Biochemist: The target is UPF0298 protein SSU05_1549 from Streptococcus suis: MFEKKNRTCLTVYLHYNRDARKLSQYGDIVYHSKRLQYVLVYMDQELVKATILKLKKERFVKKVVPSYIKELDQNFVGNLWRDEEPSVVG

The starting minibinder is: SYKMRVLRMVTKSNRKHKKHLEKLGIPKKDQFMILMIIAADVAEGGGLDAESPEMQRELRQILENVLQ

Predicted structure:
């Protein structure tokens, strides 16, 4: 049975890149950006809320963000560009 | 042009990470989401604005080609 669970990715920002290995206990490490000091950790959707709460308590964790790309893709494009008017006619 | 060099770096990075995600057994829809995050990171590392709508469209095109 390999299709019953939805899975997702957390973006975990670190104070130091060397702490990335500590995240393997929470899920599969699929990417580590040394430039931006974050790790993408892949896990079952049902574990996300509890994992976020645990990670927020860890001193080596700077910040935890779920579904980063989805949020950028849908919200930023639609909301930021439509605001300016009616300075054209007025 | 410099932009095209960065986008080629994005493509190479995404093909490499796709192989890794496949070894982990990650389904293609989740691969798309993960690779988009990686593509944006690589593009910004090369000096492109990955948050712009034009860049988002170009990165999605790259991912569609990588995931074919």
């Amino acid at each position: 049975m390999f299709e019953k669970k939805n899975r997702t990715c957390l973006t975990v920002y670190l104070h130091y890149n060397r702490d990335a290995r500590k995240l393997s206990q929470y899920g599969d490490i699929v990417y580590h950006s040394k430039r931006l000091q974050y790790v993408l950790v892949y896990m079952d959707q049902e574990l996300v809320k509890a994992t976020i709460l645990k990670l927020k308590k860890e001193r080596f964790v700077k910040k935890v963000v779920p579904s980063y790309i989805k949020e950028l893709d849908q919200n930023f494009v639609g909301n930021l560009w439509r605001d300016e008017e009616p300075s054209v006619v007025g | 042009s410099y932009k095209m060099r960065v986008l080629r770096m994005v493509t190479k990075s995404n093909r490499k990470h796709k192989k890794h995600l496949e070894k982990l057994g990650i389904p293609k829809k989740d691969q798309f989401m993960i690779l988009m995050i990686i593509a944006a990171d690589v593009a910004e590392g090369g000096g492109l604005d990955a948050e712009s709508p034009e860049m988002q469209r170009e990165l999605r095109q790259i991912l569609e080609n990588v995931l074919q």

Structural biologist: All structures here are modelled, so every effect on binding is a prediction, not a measurement.

Biochemist: Consider Pro27Ile/Ile34Trp/Asp41Gln in the binder. On the target, its Pro27 grazes Tyr42, and its Ile34 rests against Cys9, Val30 and Tyr42. Its Asp41 hydrogen-bonds to target Tyr31, Ser33 and Tyr38 and forms a salt bridge with Arg35. Does the variant raise, lower or preserve binding?

Structural biologist: It preserves predicted binding, so the start remains our reference. The binder docks differently, with Trp34 reaching target Phe2, and Gln41 hydrogen-bonding to target Thr11 and the backbone of Cys9 and Tyr68. These contacts may offset those lost.

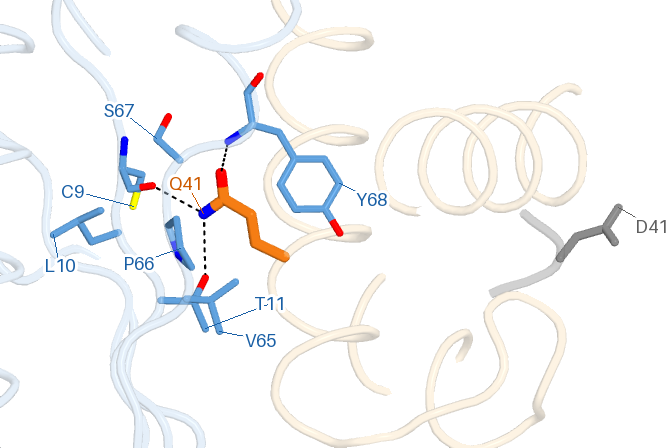
Asp41Gln near target Cys9, Thr11 and Tyr68, with the old side chain overlaid in gray, the new one orange and target residues blue. Each close-up shows one of several predicted models, with close polar atoms joined by dashes; some don't hold up in repeat predictions, and the text doesn't count them.

Biochemist: Binder Glu44 brushes target Arg35, and Pro53 has no lasting contact. Before I order Glu44Gln/Pro53Trp, does it hurt binding?

Structural biologist: Yes, predicted binding suffers. In a different pose, Gln44 hydrogen-bonds to target Glu71 and the Tyr68 backbone, while Trp53 meets target Arg82 and Glu84. That arrangement presumably fits less well.

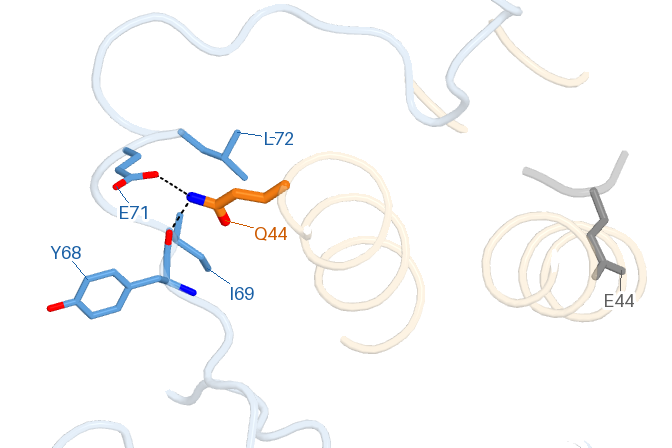
Glu44Gln with target Tyr68, Glu71 and Leu72.

Biochemist: Binder His17 leans on target Tyr31, while Gly45 and Arg60 skim target Arg35 and Asp73, respectively. True or false: His17Gln/Gly45Ala/Arg60Lys weakens binding.

Structural biologist: False; computed binding barely shifts, and the reference stands. Gln17 keeps target Tyr31, Ala45 finds target Leu36, and Lys60 meets target Phe76. The Tyr31 contact apparently doesn't require histidine.

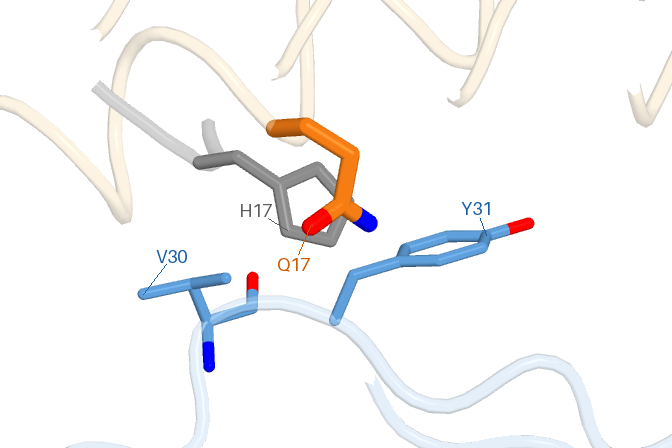
His17Gln beside target Val30 and Tyr31.

Biochemist: Binder Asp30 hydrogen-bonds to target Tyr42, and Ile38 lies against target Tyr31. Would Asp30Trp/Ile38Met lose grip?

Structural biologist: Yes, its predicted grip loosens greatly, and no reliable pose emerges. Replacing a small hydrogen-bond acceptor with a bulky ring could be responsible, but so could reshaping position 38.

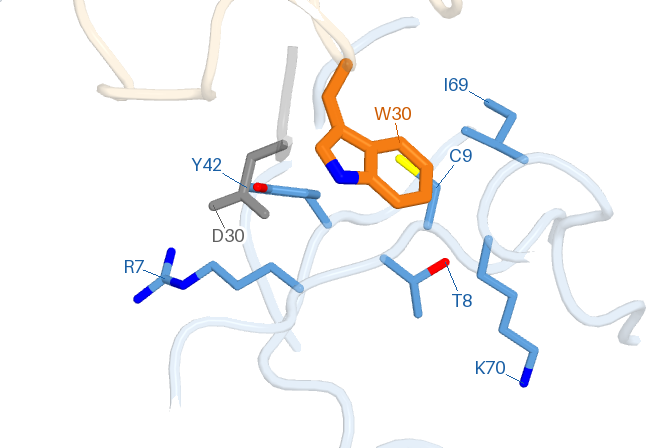
Asp30Trp, tentatively placed, with target Arg7, Cys9 and Tyr42.

Biochemist: Is Pro27Ser/Glu58Val worth pursuing? The binder's loop residue Pro27 only grazes target Tyr42, and Glu58, in helix 3, has no stable partner.

Structural biologist: Yes, it is predicted to bind far better and becomes the reference. The pose shifts, yet neither new residue holds the target, so the contacts don't explain the gain.

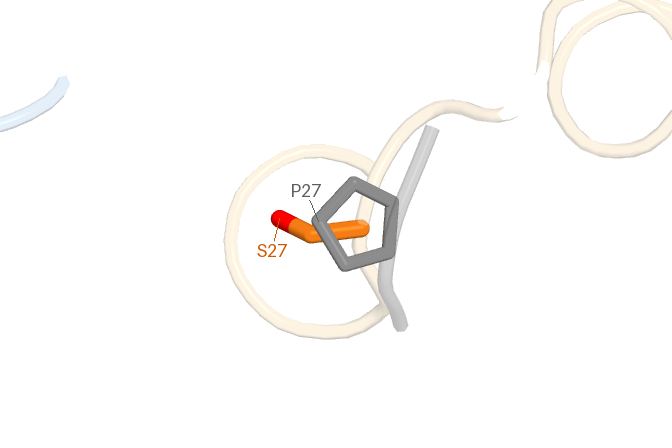
Pro27Ser, with no target residue close enough to draw.

Biochemist: Consider Glu22Asp/Lys23Arg/Met33Gln. The first two positions, in helix 1, lack steady contacts, while Met33 in helix 2 touches target Ile69. Does binding rise, fall or hold?

Structural biologist: It rises in the prediction, and this becomes the reference. Gln33 lies against target Tyr68, while Asp22 and Arg23 stay unengaged. Glutamine may suit that polar aromatic neighbor, but no single mutation can take the credit.

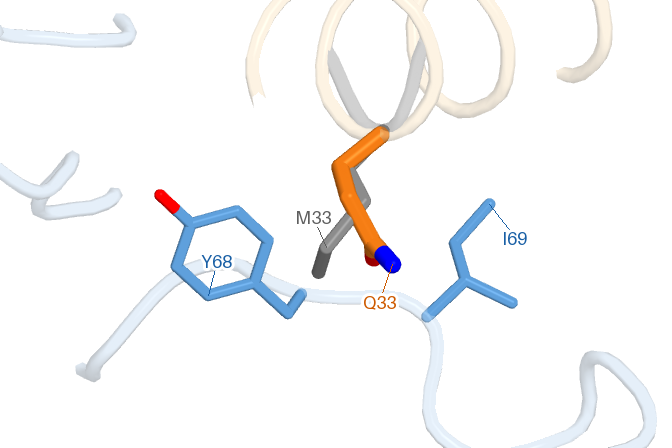
Met33Gln beside target Tyr68 and Ile69.

Biochemist: In binder helix 3, Gln61 touches target Pro86, and Glu64 touches target Leu80 and Trp81. Before Gln61Ala/Glu64Lys goes on the order sheet, does it hurt?

Structural biologist: No, it's predicted to be essentially neutral, so it isn't kept. Ala61 lets go, while Lys64 forms a salt bridge with target Glu84 and binder Lys3 reaches target Val88 and Val89. The gains and losses may cancel.

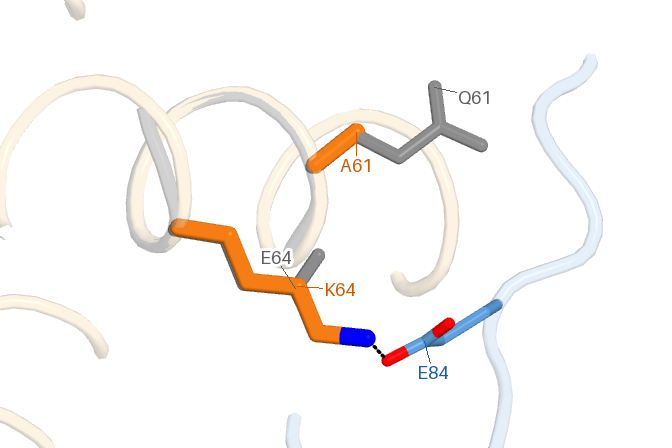
Gln61Ala/Glu64Lys with target Glu84.

Biochemist: Binder Ile26, in the loop, rests on target Tyr42, and Arg60 now lies against target Phe76. True or false: Ile26Leu/Arg60Ile makes a weaker binder.

Structural biologist: True, much weaker as modelled. Leu26 keeps its partner, but Ile60 moves to target Glu85. Binder His20 loses target Val30, Gln33 loses target Tyr68, and Asp30 loses its hydrogen bond to target Tyr42. Together these losses may explain the drop.

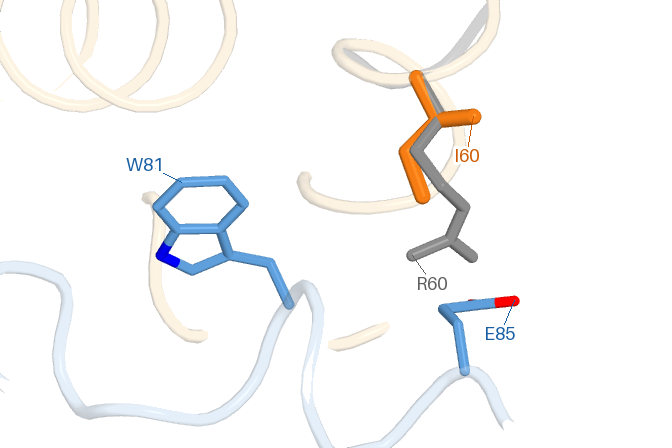
Arg60Ile near target Trp81 and Glu85.

Biochemist: Binder Leu21, Gln33 and Ile37 contact target Val30, Tyr68 and Ser67, respectively. If Leu21Met/Gln33Glu/Ile37Pro were made, would it lose grip?

Structural biologist: Yes, its grip is expected to loosen sharply. Met21 keeps target Val30, Glu33 lands near the like-charged target Asp73, and Pro37 meets target Phe76 and Asn79. Repulsion is one plausible cause. Another is proline, which cannot donate the backbone hydrogen bond that helix 2 needs.

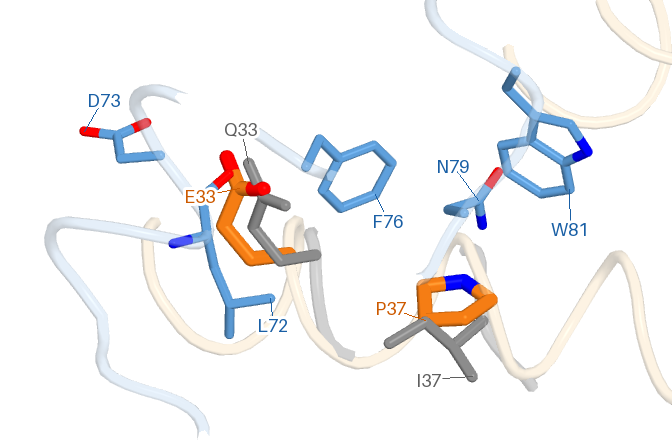
Gln33Glu/Ile37Pro with target Leu72, Asp73, Phe76 and Asn79.

Biochemist: Is Ile26Met/Glu64Phe worth pursuing? It changes the binder residues lying against target Tyr42 and against target Leu80 and Trp81.

Structural biologist: Not for binding, which is predicted to stay about level. Met26 keeps target Tyr42, and Phe64 has no lasting contact. Binder Asp30 again loses its hydrogen bond, so that loss alone seems survivable, perhaps helped here by binder Leu24 and Phe32 meeting target Tyr42 and Leu80.

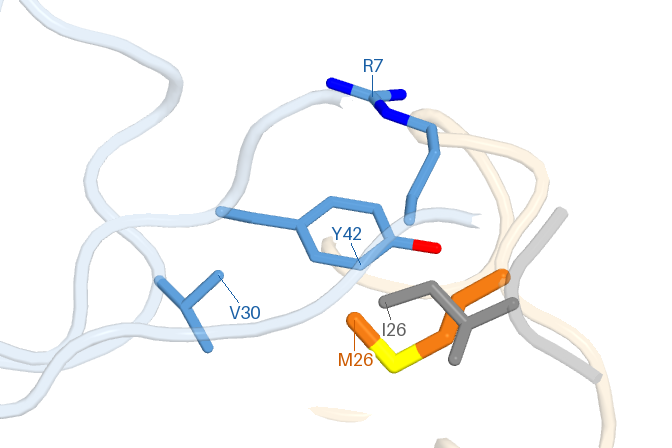
Ile26Met with target Arg7, Val30 and Tyr42.

Biochemist: Consider Gln33Met/Glu64Asn on the same reference, where Gln33 touches target Tyr68 and Glu64 touches target Leu80 and Trp81. Does it raise, lower or preserve binding?

Structural biologist: It preserves computed binding and isn't carried forward. Met33 spans target Tyr68 and Trp81, while Asn64 disengages. This suggests that neither glutamine at 33 nor the contacts at 64 are essential.

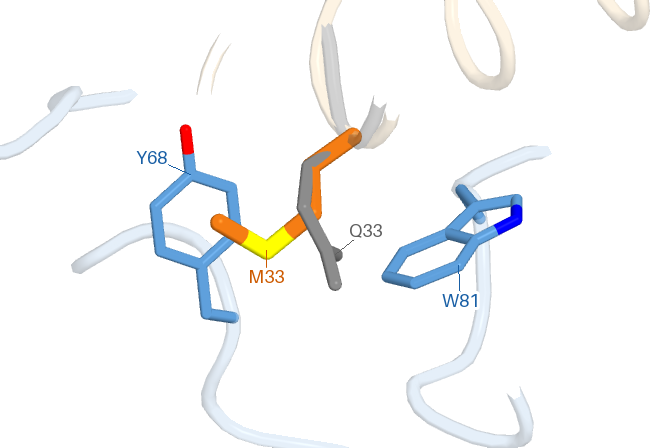
Gln33Met with target Tyr68 and Trp81.

Biochemist: Binder Tyr2 and Asn14, in helix 1, have no regular target partners. Before I order Tyr2His/Asn14Leu, does it hurt binding?

Structural biologist: No, it's actually predicted to help, and it becomes the reference. Neither new residue engages the target, but in the shifted pose binder Ile37 regains target Leu40, and Asp41 hydrogen-bonds to target Tyr38. The effect looks indirect, possibly because leucine favors a helix more than asparagine does, though the mutations aren't tested separately.

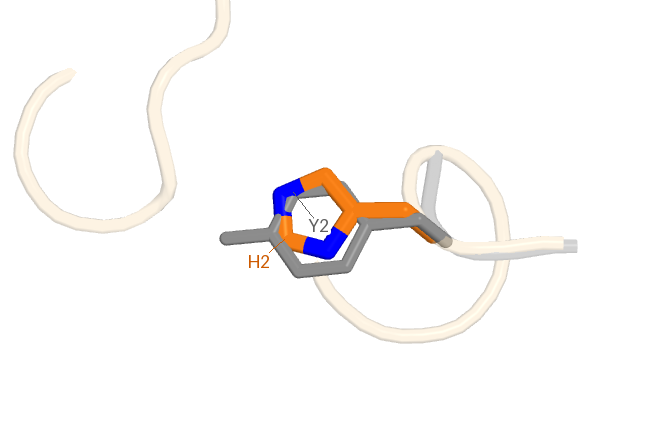
Tyr2His, with no target residue near enough to show.

Biochemist: Binder Ile37 now sits against target Leu40, and the loop residue Glu51 is unengaged. True or false: Ile37Tyr/Glu51Tyr weakens binding.

Structural biologist: True, predicted binding falls steeply. Tyr37 still touches target Leu40, Tyr51 finds no steady partner, and the pose shifts. The larger ring may fit poorly at 37, although a cost at 51 can't be excluded.

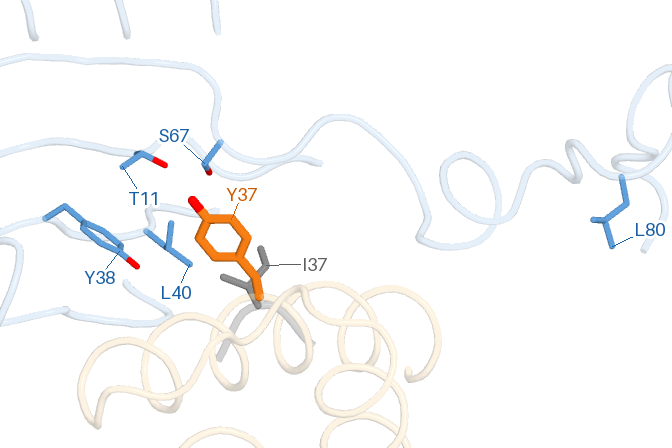
Ile37Tyr with target Tyr38, Leu40 and Ser67.

Biochemist: Binder Leu21 contacts target Val30, while Glu64 has no stable contact in this reference. Would Leu21Met/Glu64Lys lose grip?

Structural biologist: No, its modelled grip stays about the same, and the reference holds. Met21 covers target Val30, and Lys64 remains free. Methionine seems an adequate hydrophobic substitute, which points to Gln33Glu or Ile37Pro as the trouble in Leu21Met/Gln33Glu/Ile37Pro.

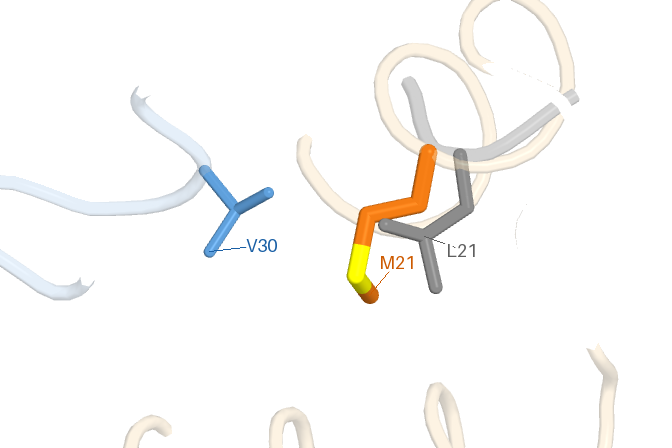
Leu21Met beside target Val30.

Biochemist: Binder Ser27 skims target Tyr42, Gln33 touches target Tyr68, and Ile34 lies against target Val30 and Tyr42. Is Ser27Ile/Gln33Met/Ile34Phe worth pursuing?

Structural biologist: Not for binding; the prediction is essentially unchanged. Ile27 brushes target Lys5, Met33 moves to target Leu72, Asp73 and Phe76, and Phe34 adds target Cys9, Leu40 and Ile69. However, binder Asp41 loses hydrogen bonds to target Arg35 and Tyr38 and nears the target's negative Asp83, which may cancel the extra packing.

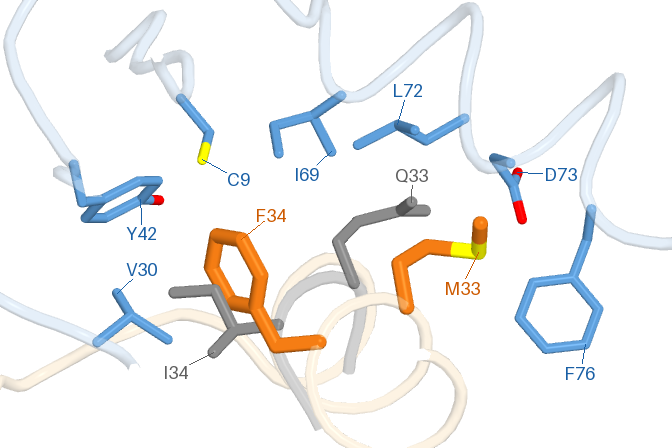
Gln33Met/Ile34Phe with target Cys9, Val30, Tyr42 and Phe76.

Biochemist: Which design comes out best overall?

Structural biologist: The one carrying Tyr2His/Asn14Leu/Glu22Asp/Lys23Arg/Pro27Ser/Met33Gln/Glu58Val. It has a confidently modelled interface and is predicted to bind far better than the start. Its sequence is: SHKMRVLRMVTKSLRKHKKHLDRLGISKKDQFQILMIIAADVAEGGGLDAESPEMQRVLRQILENVLQ

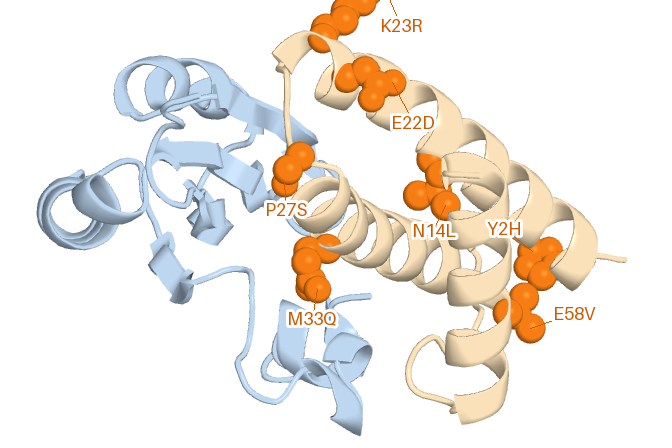
The final complex, with the target pale blue, the binder pale orange and side chains that differ from the start as orange spheres.

Biochemist: So what does this target want from a binder?

Structural biologist: The predictions favor aliphatic side chains at binder positions 21, 26, 34, 37 and 38, covering Val30, Tyr31, Leu40 and Tyr42 on the target's strands, with binder His17, His20 and Leu24 alongside. They also favor keeping two aspartates: Asp30 hydrogen-bonds to target Tyr42, and Asp41 ties together target Tyr31, Ser33, Arg35 and Tyr38. Glutamine or methionine suits binder position 33, position 64 is permissive, and variants with aromatic rings at 34 bring no net gain.

The predicted improvements come mostly with mutations outside direct contact, so those positions deserve attention too. The predictions argue against tryptophan at 30, glutamate at 33, proline or tyrosine at 37, Ile26Leu/Arg60Ile and Glu44Gln/Pro53Trp, though each warning comes from mutations made in combination.